Binder variants against the peptidase M12B domain of human ADAMTS1

Target sequence: RYVETMLVADQSMAEFHGSGLKHYLLTLFSVAARLYKHPSIRNSVSLVVVKILVIHDEQKGPEVTSNAALTLRNFCNWQKQHNPPSDRDAEHYDTAILFTRQDLCGSQTCDTLGMADVGTVCDPSRSCSVIEDDGLQAAFTTAHELGHVFNMPHDDAKQCASLNGVNQDSHMMASMLSNLDHSQPWSPCSAYMITSFLDNGHGECLMDKP

Starting binder sequence: LKRKQKYSTEEQLRILRQFAEESKDNPKMKSFFIRVVWLLEESQGDEDDDYDDGDDDDEDRVEMSLKVFRALASYFIDYYLKMRQ

Co-folded model of the target and the binder:
């Protein structure tokens, strides 16, 4: 399965990283991509960057605020205009990811590192993620949010209890950043949910080799 | 990425392990370095990739292959060394 991805960086990223920004984004995404190659996911997932879009002028991009949910909605509405409608177009993408230096907040605290809707990868209006760039650990946030896009819930979700057993906090889909089990980055629930999602035909857009 | 890797995989592993040890007071950074070390170790002996990198060096379209990951690990090492100055 090939995931054609657009990476977007807002003005705060351009200001912070300068000329090294594209290499920085590729570095973060390459770490995430290696996690998706780990056998524990039990699926062949190849990540491809088809477009990197740097927003130097915030008026030309989505509104980015500390409200993570609103920022995700704004970004996901904004990105639609950048996706060519034909999947034969070289710049057509299956998912879009926004990186920002903005401190993102959930309902109670400003320690939200990213946000994405669940099971959206082949829905062009919903296949979106927002990532706070808090340094190189944002690579793991990227892999985590893309996991939601592939239909993975948090490891402590009710549907995961029988699959994961007692270990709910050392895999990529833990609800809080934690020490990762390096031998099994993806929980049994994560592997089950992405496999079921793809087997039910929700990943048809990913069958095209780039 | 057109440039031949500055560091061999063995050099990358040594340097990244040193970064992890130096980051013992920053658990998130230590975890990052350890995870990258493990990803590099698990990839030793694998085929580099099936991506045809001889056709094109378009940075905007990049398959995230093992070869690209190893190349980016070298850029990351230099970036991190520069940023800590």
């Amino acid at each position: 399965r090939y995931v054609e991805t657009m990476l977007v960086a807002d003005q705060s990223m351009a200001e912070f990283h300068g000329s090294g920004l594209k290499h920085y984004l590729l570095t973060l995404f390459s770490v995430a991509a290696r996690l998706y190659k780990h056998p524990s996911i039990r699926n062949s997932v190849s990540l491809v960057v088809v477009k990197i879009l740097v927003i130097h002028d915030e008026q030309k991009g989505p509104e980015v605020t500390s409200n993570a949910a609103l920022t995700l909605r704004n970004f996901c509405n904004w990105q639609k205009q950048h996706n060519p409608p034909s999947d034969r177009d070289a710049e057509h993408y299956d998912t879009a990811i926004l990186f920002t230096r903005q401190d993102l907040c959930g309902s109670q605290t400003c320690d939200t590192l990213g946000m994405a809707d669940v099971g959206t990868v082949c829905d062009p209006s919903r296949s979106c993620s927002v990532i706070e760039d808090d340094g190189l650990q944002a690579a793991f946030t990227t892999a985590h949010e893309l996991g939601h896009v592939f239909n993975m819930p948090h490891d402590d979700a009710k549907q995961c209890a029988s699959l994961n057993g007692v270990n709910q906090d050392s895999h990529m889909m833990a609800s809080m950043l934690s020490n990762l089990d390096h031998s099994q980055p993806w929980s049994p629930c994560s592997a089950y949910m992405i496999t079921s999602f793809l087997d039910n035909g929700h990943g048809e857009c990913l069958m095209d080799k780039p | 990425l057109k440039r031949k890797q500055k560091y061999s995989t063995e050099e990358q592993l040594r340097i990244l392990r040193q970064f992890a040890e130096e980051s013992k007071d920053n658990p998130k950074m230590k975890s990052f370095f350890i995870r990258v070390v493990w990803l590099l170790e698990e990839s030793q002996g694998d085929e580099d990739d099936d991506y045809d990198d001889g056709d094109d060096d378009d940075e905007d379209r990049v398959e995230m292959s093992l070869k690209v990951f190893r190349a980016l690990a070298s850029y990351f090492i230099d970036y991190y060394l520069k940023m800590r100055q």

The target was the peptidase domain of a disintegrin and metalloproteinase with thrombospondin motifs 1 (ADAMTS1). Helices 2 and 3 of the 85-residue minibinder lay against a largely helical surface that included target Thr27, Val31, Arg34, Leu35, Leu136 and Phe140. The loop between them formed backbone hydrogen bonds with a strand at target Leu47, Val49 and Lys51. All structures and outcomes were computed predictions, not laboratory measurements.

Each variant was made from the template, the best design up to that point. Mutations and residues belong to the binder unless assigned to the target.

(1) R35S/S43M/M64I. Arg35 had contacted target Phe140, Leu180 and Ser178, and Ser43 had hydrogen-bonded to target Arg34. Met64 had sat among target Phe29, Ser30, Ala33 and Leu47. The predicted hold was neither tighter nor looser, and the starting design remained the template. Ser35 kept target Phe140 and hydrogen-bonded to target His182, Met43 lay against target Arg34, and Ile64 lost target Leu47. Gains and losses may have cancelled.

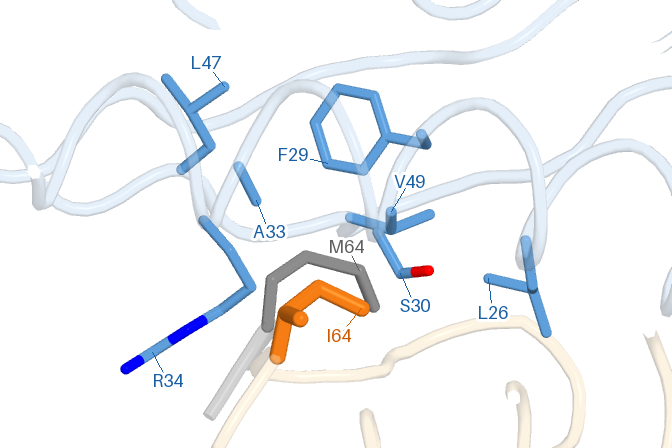
M64I is shown with the old side chain in gray, the new one in orange and target residues, including Phe29, Ala33 and Leu47, in blue. Each close-up shows one of several predicted models, with close polar atoms joined by dashes; the description keeps to bonds found in a majority of the models.

(2) D46E/L72M. Loop residue Asp46 had lacked a stable contact, while Leu72 in helix 3 had touched target Leu26 and Thr27. In a word, the prediction was neutral, and the template stood. Glu46 formed a salt bridge with target Arg34, and Met72 added target Ser30. Loss of the backbone bond between Asp60 and target Lys51 may have offset these additions.

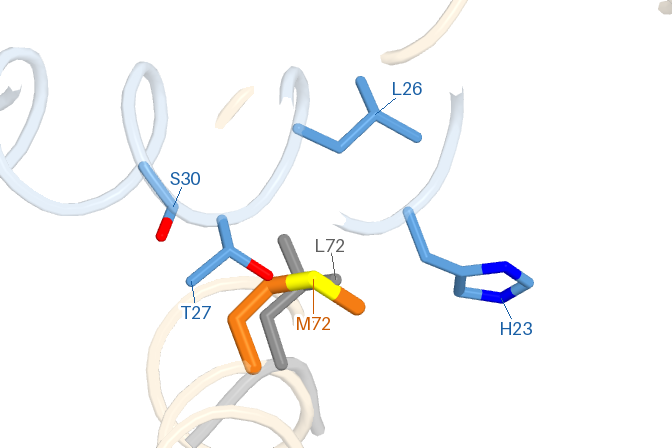
L72M is shown with target His23, Leu26, Thr27 and Ser30.

(3) E42A/M64F. Glu42 in helix 2 had grazed target His38 and His182, and Met64 had occupied the space between target Phe29, Ala33 and Leu47. Predicted binding worsened, and the variant was dropped. No reliable pose emerged, so its contacts could not be read. A rigid ring may have fitted poorly where flexible methionine had sat, although E42A could also have contributed.

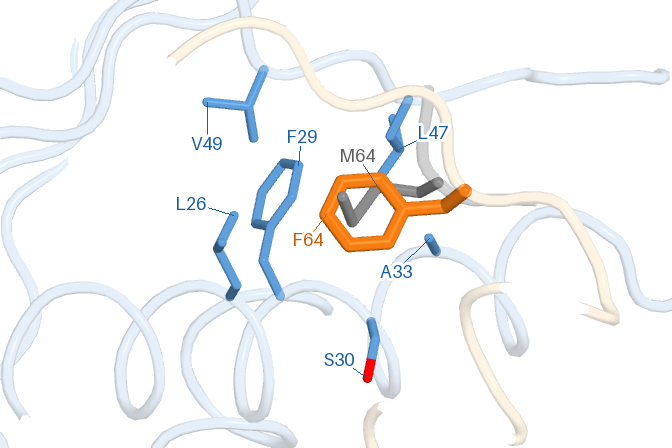
M64F is shown with target Phe29, Ser30, Ala33 and Leu47.

(4) E59N. Loop residue Glu59 had made no lasting contact. Modelled recognition of the target was intact, and the template was kept. Asn59 also found no steady partner, suggesting that the charge here mattered little.

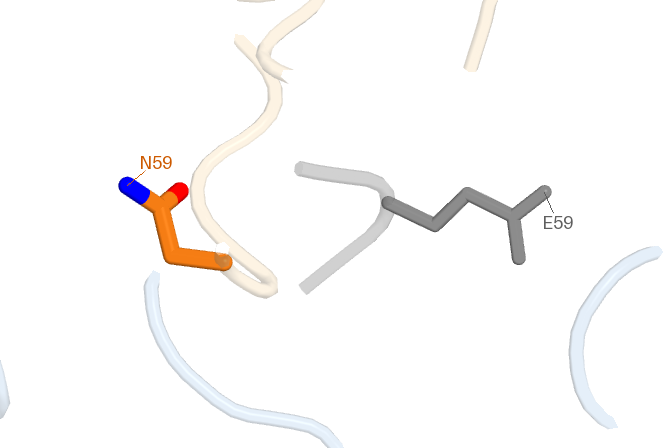
E59N is shown with the old binder overlaid on the new pose and no target residue near enough to draw.

(5) E63V. Glu63 had rested on target Val48, where the loop followed the target's strand. The predicted hold was tighter, and this variant became the template. Val63 touched the same residue, while Asp60 lost its backbone bond to target Lys51. Valine is nonpolar and favors an extended backbone, so it probably suited both its neighbor and the strand pairing.

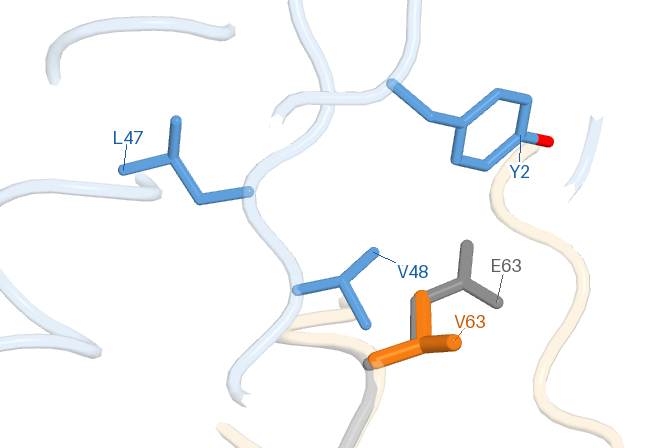
E63V is shown with target Tyr2, Leu47 and Val48.

(6) K28H. Lys28 in helix 2 had met target Gln137 through packing and a backbone hydrogen bond. The computed effect was neutral, and lysine stayed. His28 reproduced both interactions, which apparently did not require a long, charged side chain.

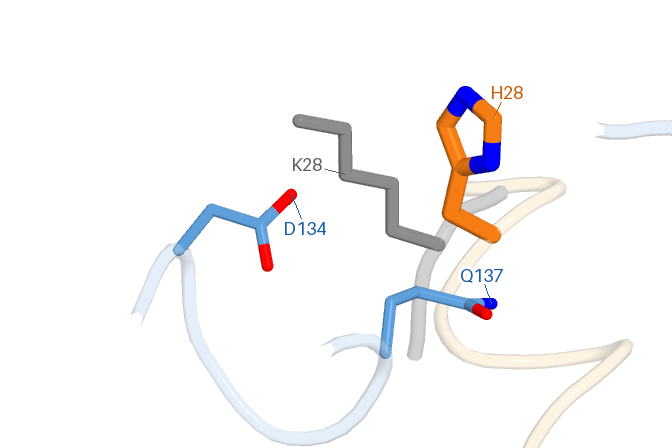
K28H is shown with target Asp134 and Gln137.

(7) R35V. Arg35 in helix 2 had lain against target Phe140 and Leu180. Predicted binding improved, and R35V was carried forward. Val35 kept both partners, and nearby Trp38 gained target His38. This hydrophobic patch may have preferred a side chain that covered it without bringing a charge.

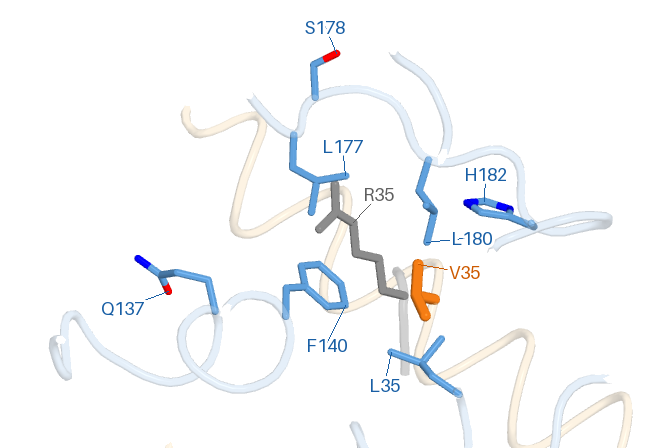
R35V is shown with target Leu35, Phe140, Leu180 and His182.

(8) R61W/V63F. In the loop, Arg61 had touched target Val50 and hydrogen-bonded to the backbone of target Ala90, while Val63 had touched target Val48. Modelled recognition was poorer, and the template stood. Both rings reached target Val48 and Pro210, among other residues, but the bond to target Ala90 disappeared, as did a salt bridge from Asp50 to target Lys37. The extra packing perhaps failed to repay these polar losses.

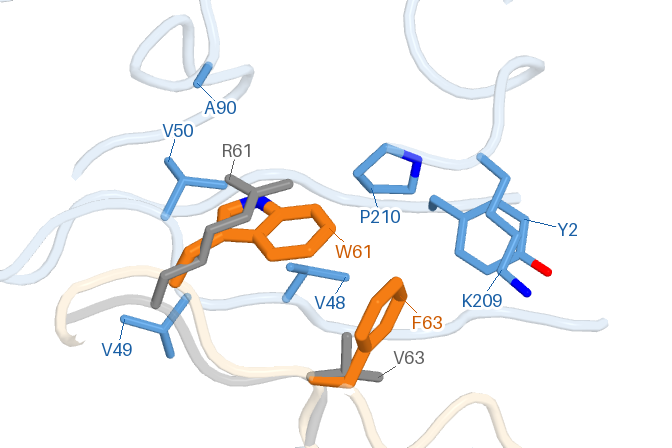
R61W/V63F is shown with target Tyr2, Val48, Val50, Ala90 and Pro210.

(9) W38A/Y75F. Trp38 in helix 2 had contacted target His38, His182 and Pro185, and Tyr75 in helix 3 had contacted target His23. The predicted hold was about the same, and neither mutation was kept. Ala38 retained only target His182, while Phe75 stayed on target His23. Both the indole and the tyrosine hydroxyl seemed dispensable.

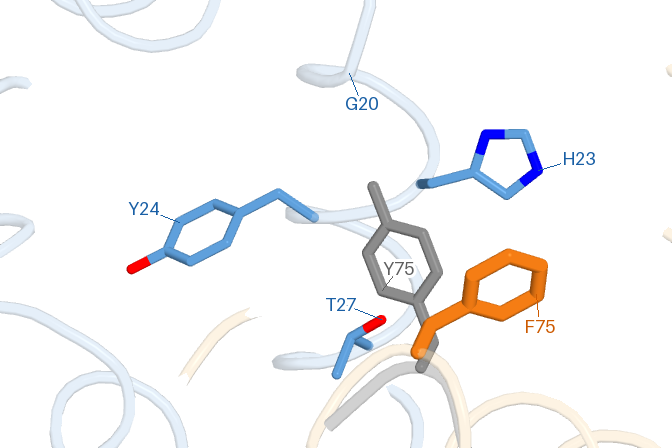
Y75F is shown with target Gly20, His23, Tyr24 and Thr27.

(10) F76Y. Phe76 in helix 3 had packed against target Thr27 and Val31. The prediction was, in short, neutral, and the template was unchanged. Tyr76 kept only target Thr27, suggesting that contact with target Val31 from this position was not essential.

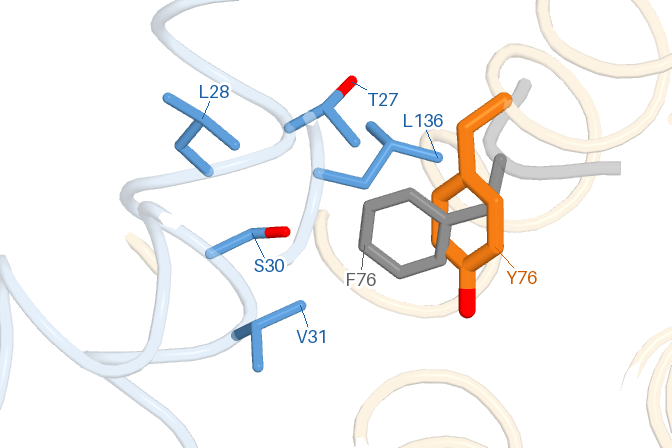
F76Y is shown with target Thr27, Val31 and Leu136.

(11) Y75Q/Y79V. On successive turns of helix 3, Tyr75 had touched target His23, and Tyr79 had touched target Tyr24 and Leu136. Predicted binding worsened, so both tyrosines stayed. Gln75 only brushed the surface, Val79 kept its partners, and Phe32 and Leu39 lost target Val31 and Leu35, respectively. The broad rings may have helped seat the helices, but their roles were not separated.

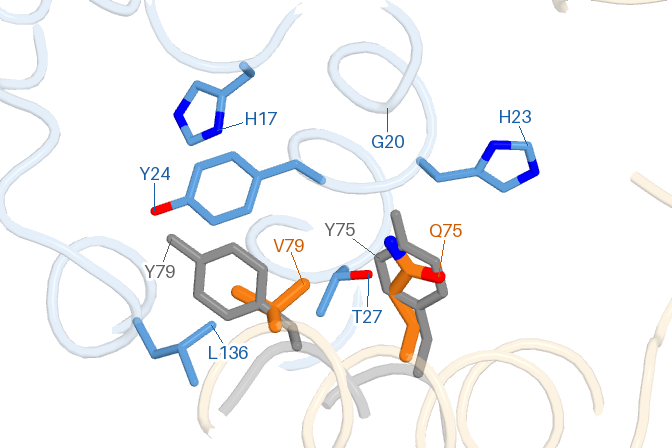
Y75Q/Y79V is shown with target His23, Tyr24, Thr27 and Leu136.

(12) I34G/W38Q/Y79V. Ile34 in helix 2 had skimmed target His182, Trp38 had covered target His38, His182 and Pro185, and Tyr79 had met target Tyr24 and Leu136. Recognition was predicted to be poorer, and the variant was set aside. Gln38 hydrogen-bonded to the backbone of target His182, but Val79 had no persistent contact. That loss, or loosening of the helix by glycine, could have explained the decline.

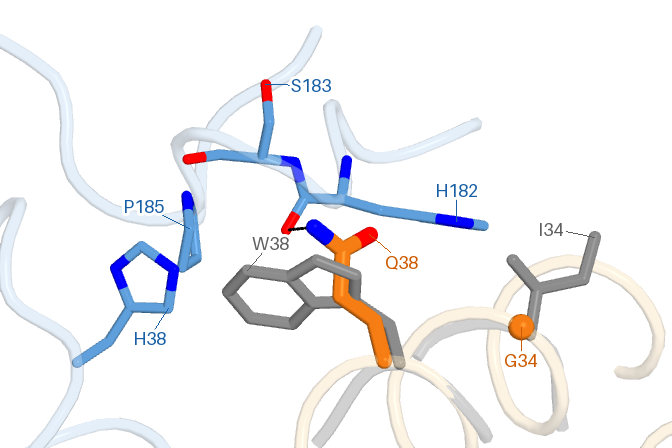
I34G/W38Q is shown with target His38, His182, Ser183 and Pro185.

(13) E59L. In this template, Glu59 had made glancing contact with target Lys22 and Ile52. The modelled hold neither tightened nor loosened, and glutamate stayed. Leu59 packed against target Lys22 and Leu26, but contacts elsewhere lapsed. As with E59N, the position appeared tolerant.

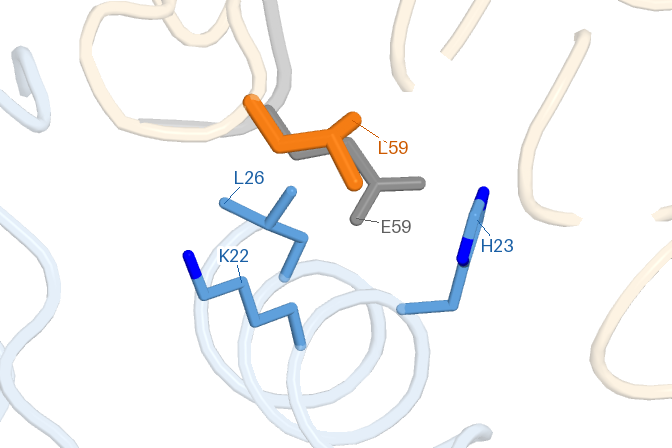
E59L is shown with target Lys22, His23 and Leu26.

(14) V35M/D46E/F76I. Val35 had touched target Phe140 and Leu180, Asp46 had lacked a steady partner, and Phe76 had touched target Thr27 and Val31. The prediction was far better, and all three mutations entered the template. Met35 spanned target Leu35, Phe140 and His182, Glu46 formed a salt bridge with target Arg34, and Ile76 kept target Thr27. The longer methionine plausibly filled the hydrophobic patch more fully. The same salt bridge had appeared without net benefit in variant 2, but no mutation here was tested alone.

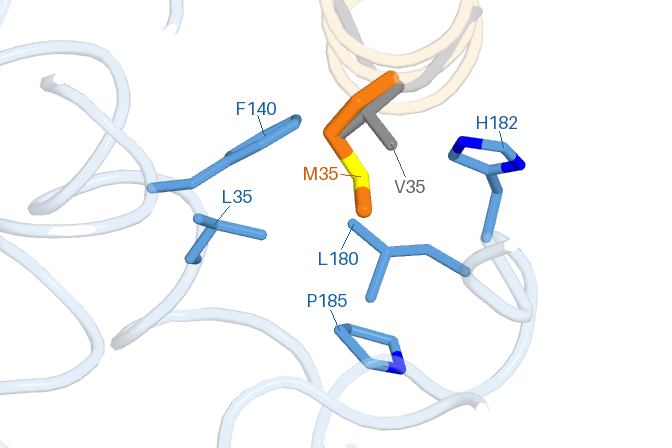
V35M is shown with target Leu35, Phe140, Leu180 and His182.

(15) I34A/L72M. Ile34 had rested on target His182 and Leu72 on target Leu26. Predicted binding held steady, and the template stood. Ala34 preserved its contact, suggesting that a small, helix-friendly residue sufficed. Met72 exchanged target Leu26 for target His23, Thr27 and Ser30.

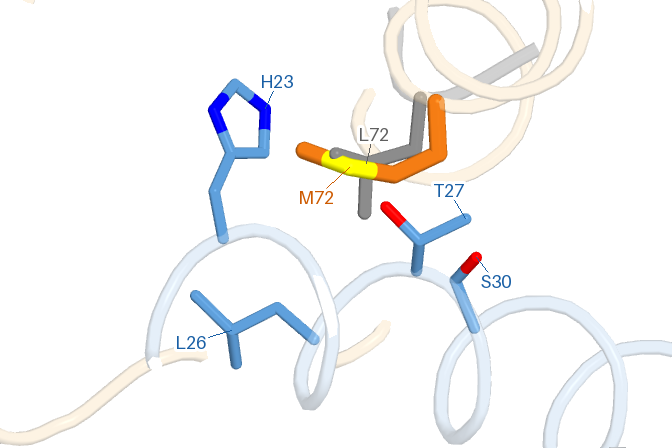
L72M is shown beside target His23, Leu26, Thr27 and Ser30.

(16) K28S. Lys28 had leaned on target Gln137. Modelled recognition was intact, and the mutation was not adopted. Ser28 kept the contact, as histidine had, again implying little side-chain preference.

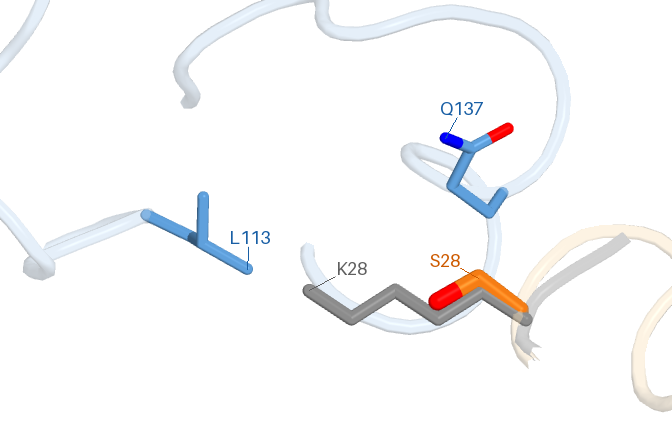
K28S is shown with target Leu113 and Gln137.

(17) R3Y/L72M. Arg3 in the N-terminal loop had scarcely reached target His23, and Leu72 had touched target Leu26. The predicted hold was tighter, and this variant became the template. Tyr3 and Met72 both packed against target His23 and Leu26, with Met72 extending to target Thr27 and Ser30. Because earlier variants containing L72M had been neutral, the tyrosine ring or the pairing seemed the likelier cause, although R3Y was not isolated.

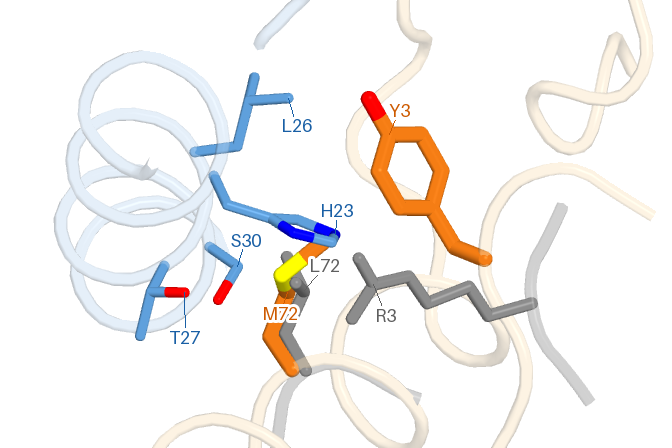
R3Y/L72M is shown with target His23, Leu26, Thr27 and Ser30.

(18) W38S/D49E/M72A. Trp38 had contacted target His182 and Ser183, loop residue Asp49 had grazed target Tyr2, and Met72 had covered target His23, Leu26, Thr27 and Ser30. The computed effect was neutral, and the template was retained. Ser38 hydrogen-bonded to the backbone of target His182, Glu49 bonded to target Tyr2, and Ala72 kept only target Thr27. Either the new bonds compensated, or the lost bulk had contributed little.

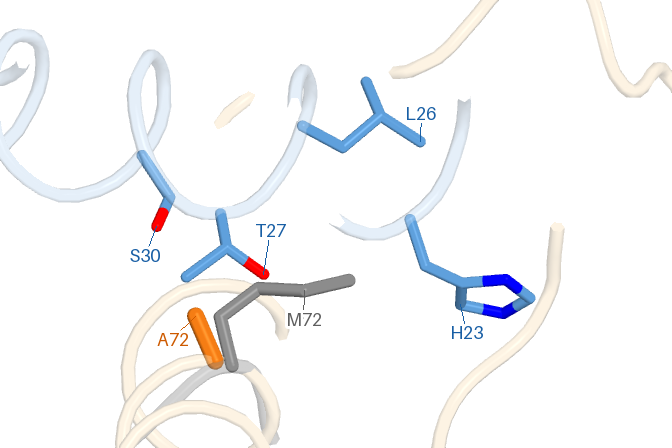
M72A is shown with target His23, Leu26, Thr27 and Ser30.

The best design was variant 17, which carried R3Y/R35M/D46E/E63V/L72M/F76I relative to the start. It was predicted to bind far better than the starting design, and its interface was modelled with confidence.

Final binder sequence: LKYKQKYSTEEQLRILRQFAEESKDNPKMKSFFIMVVWLLEESQGEEDDDYDDGDDDDEDRVVMSLKVFRAMASYIIDYYLKMRQ

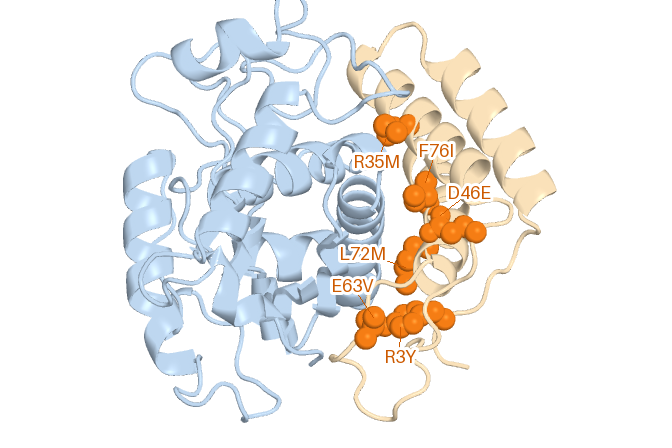
The final complex is shown with the target in pale blue, the binder in pale orange and side chains that differ from the start as orange spheres.

Overall, the predictions favored nonpolar coverage of the target's helices alongside backbone pairing with its strand. Phe32, Leu39 and Phe69, which were never varied, covered the surface around target Val31, Arg34 and Leu35, while Val62 and Met64 paired with target Val49 and Leu47. The clearest preferences were valine over glutamate at position 63 and a hydrophobic side chain at position 35, facing target Phe140. The best combination used methionine there, with an aromatic Tyr3 and a flexible Met72 over target His23 and Leu26. Glu46, Asp60 and Arg61 supplied charges complementary to target Arg34, Lys22 and Glu4, respectively.

Positions 28, 38, 59 and 72 tolerated varied side chains, and added contacts alone did not ensure better predicted binding. The predictions disfavored variants that put bulky aromatics at loop positions 61, 63 and 64, or that combined Y79V with loss of the ring at position 75 or with glycine in helix 2. Each of these cautions rested on mutations made together.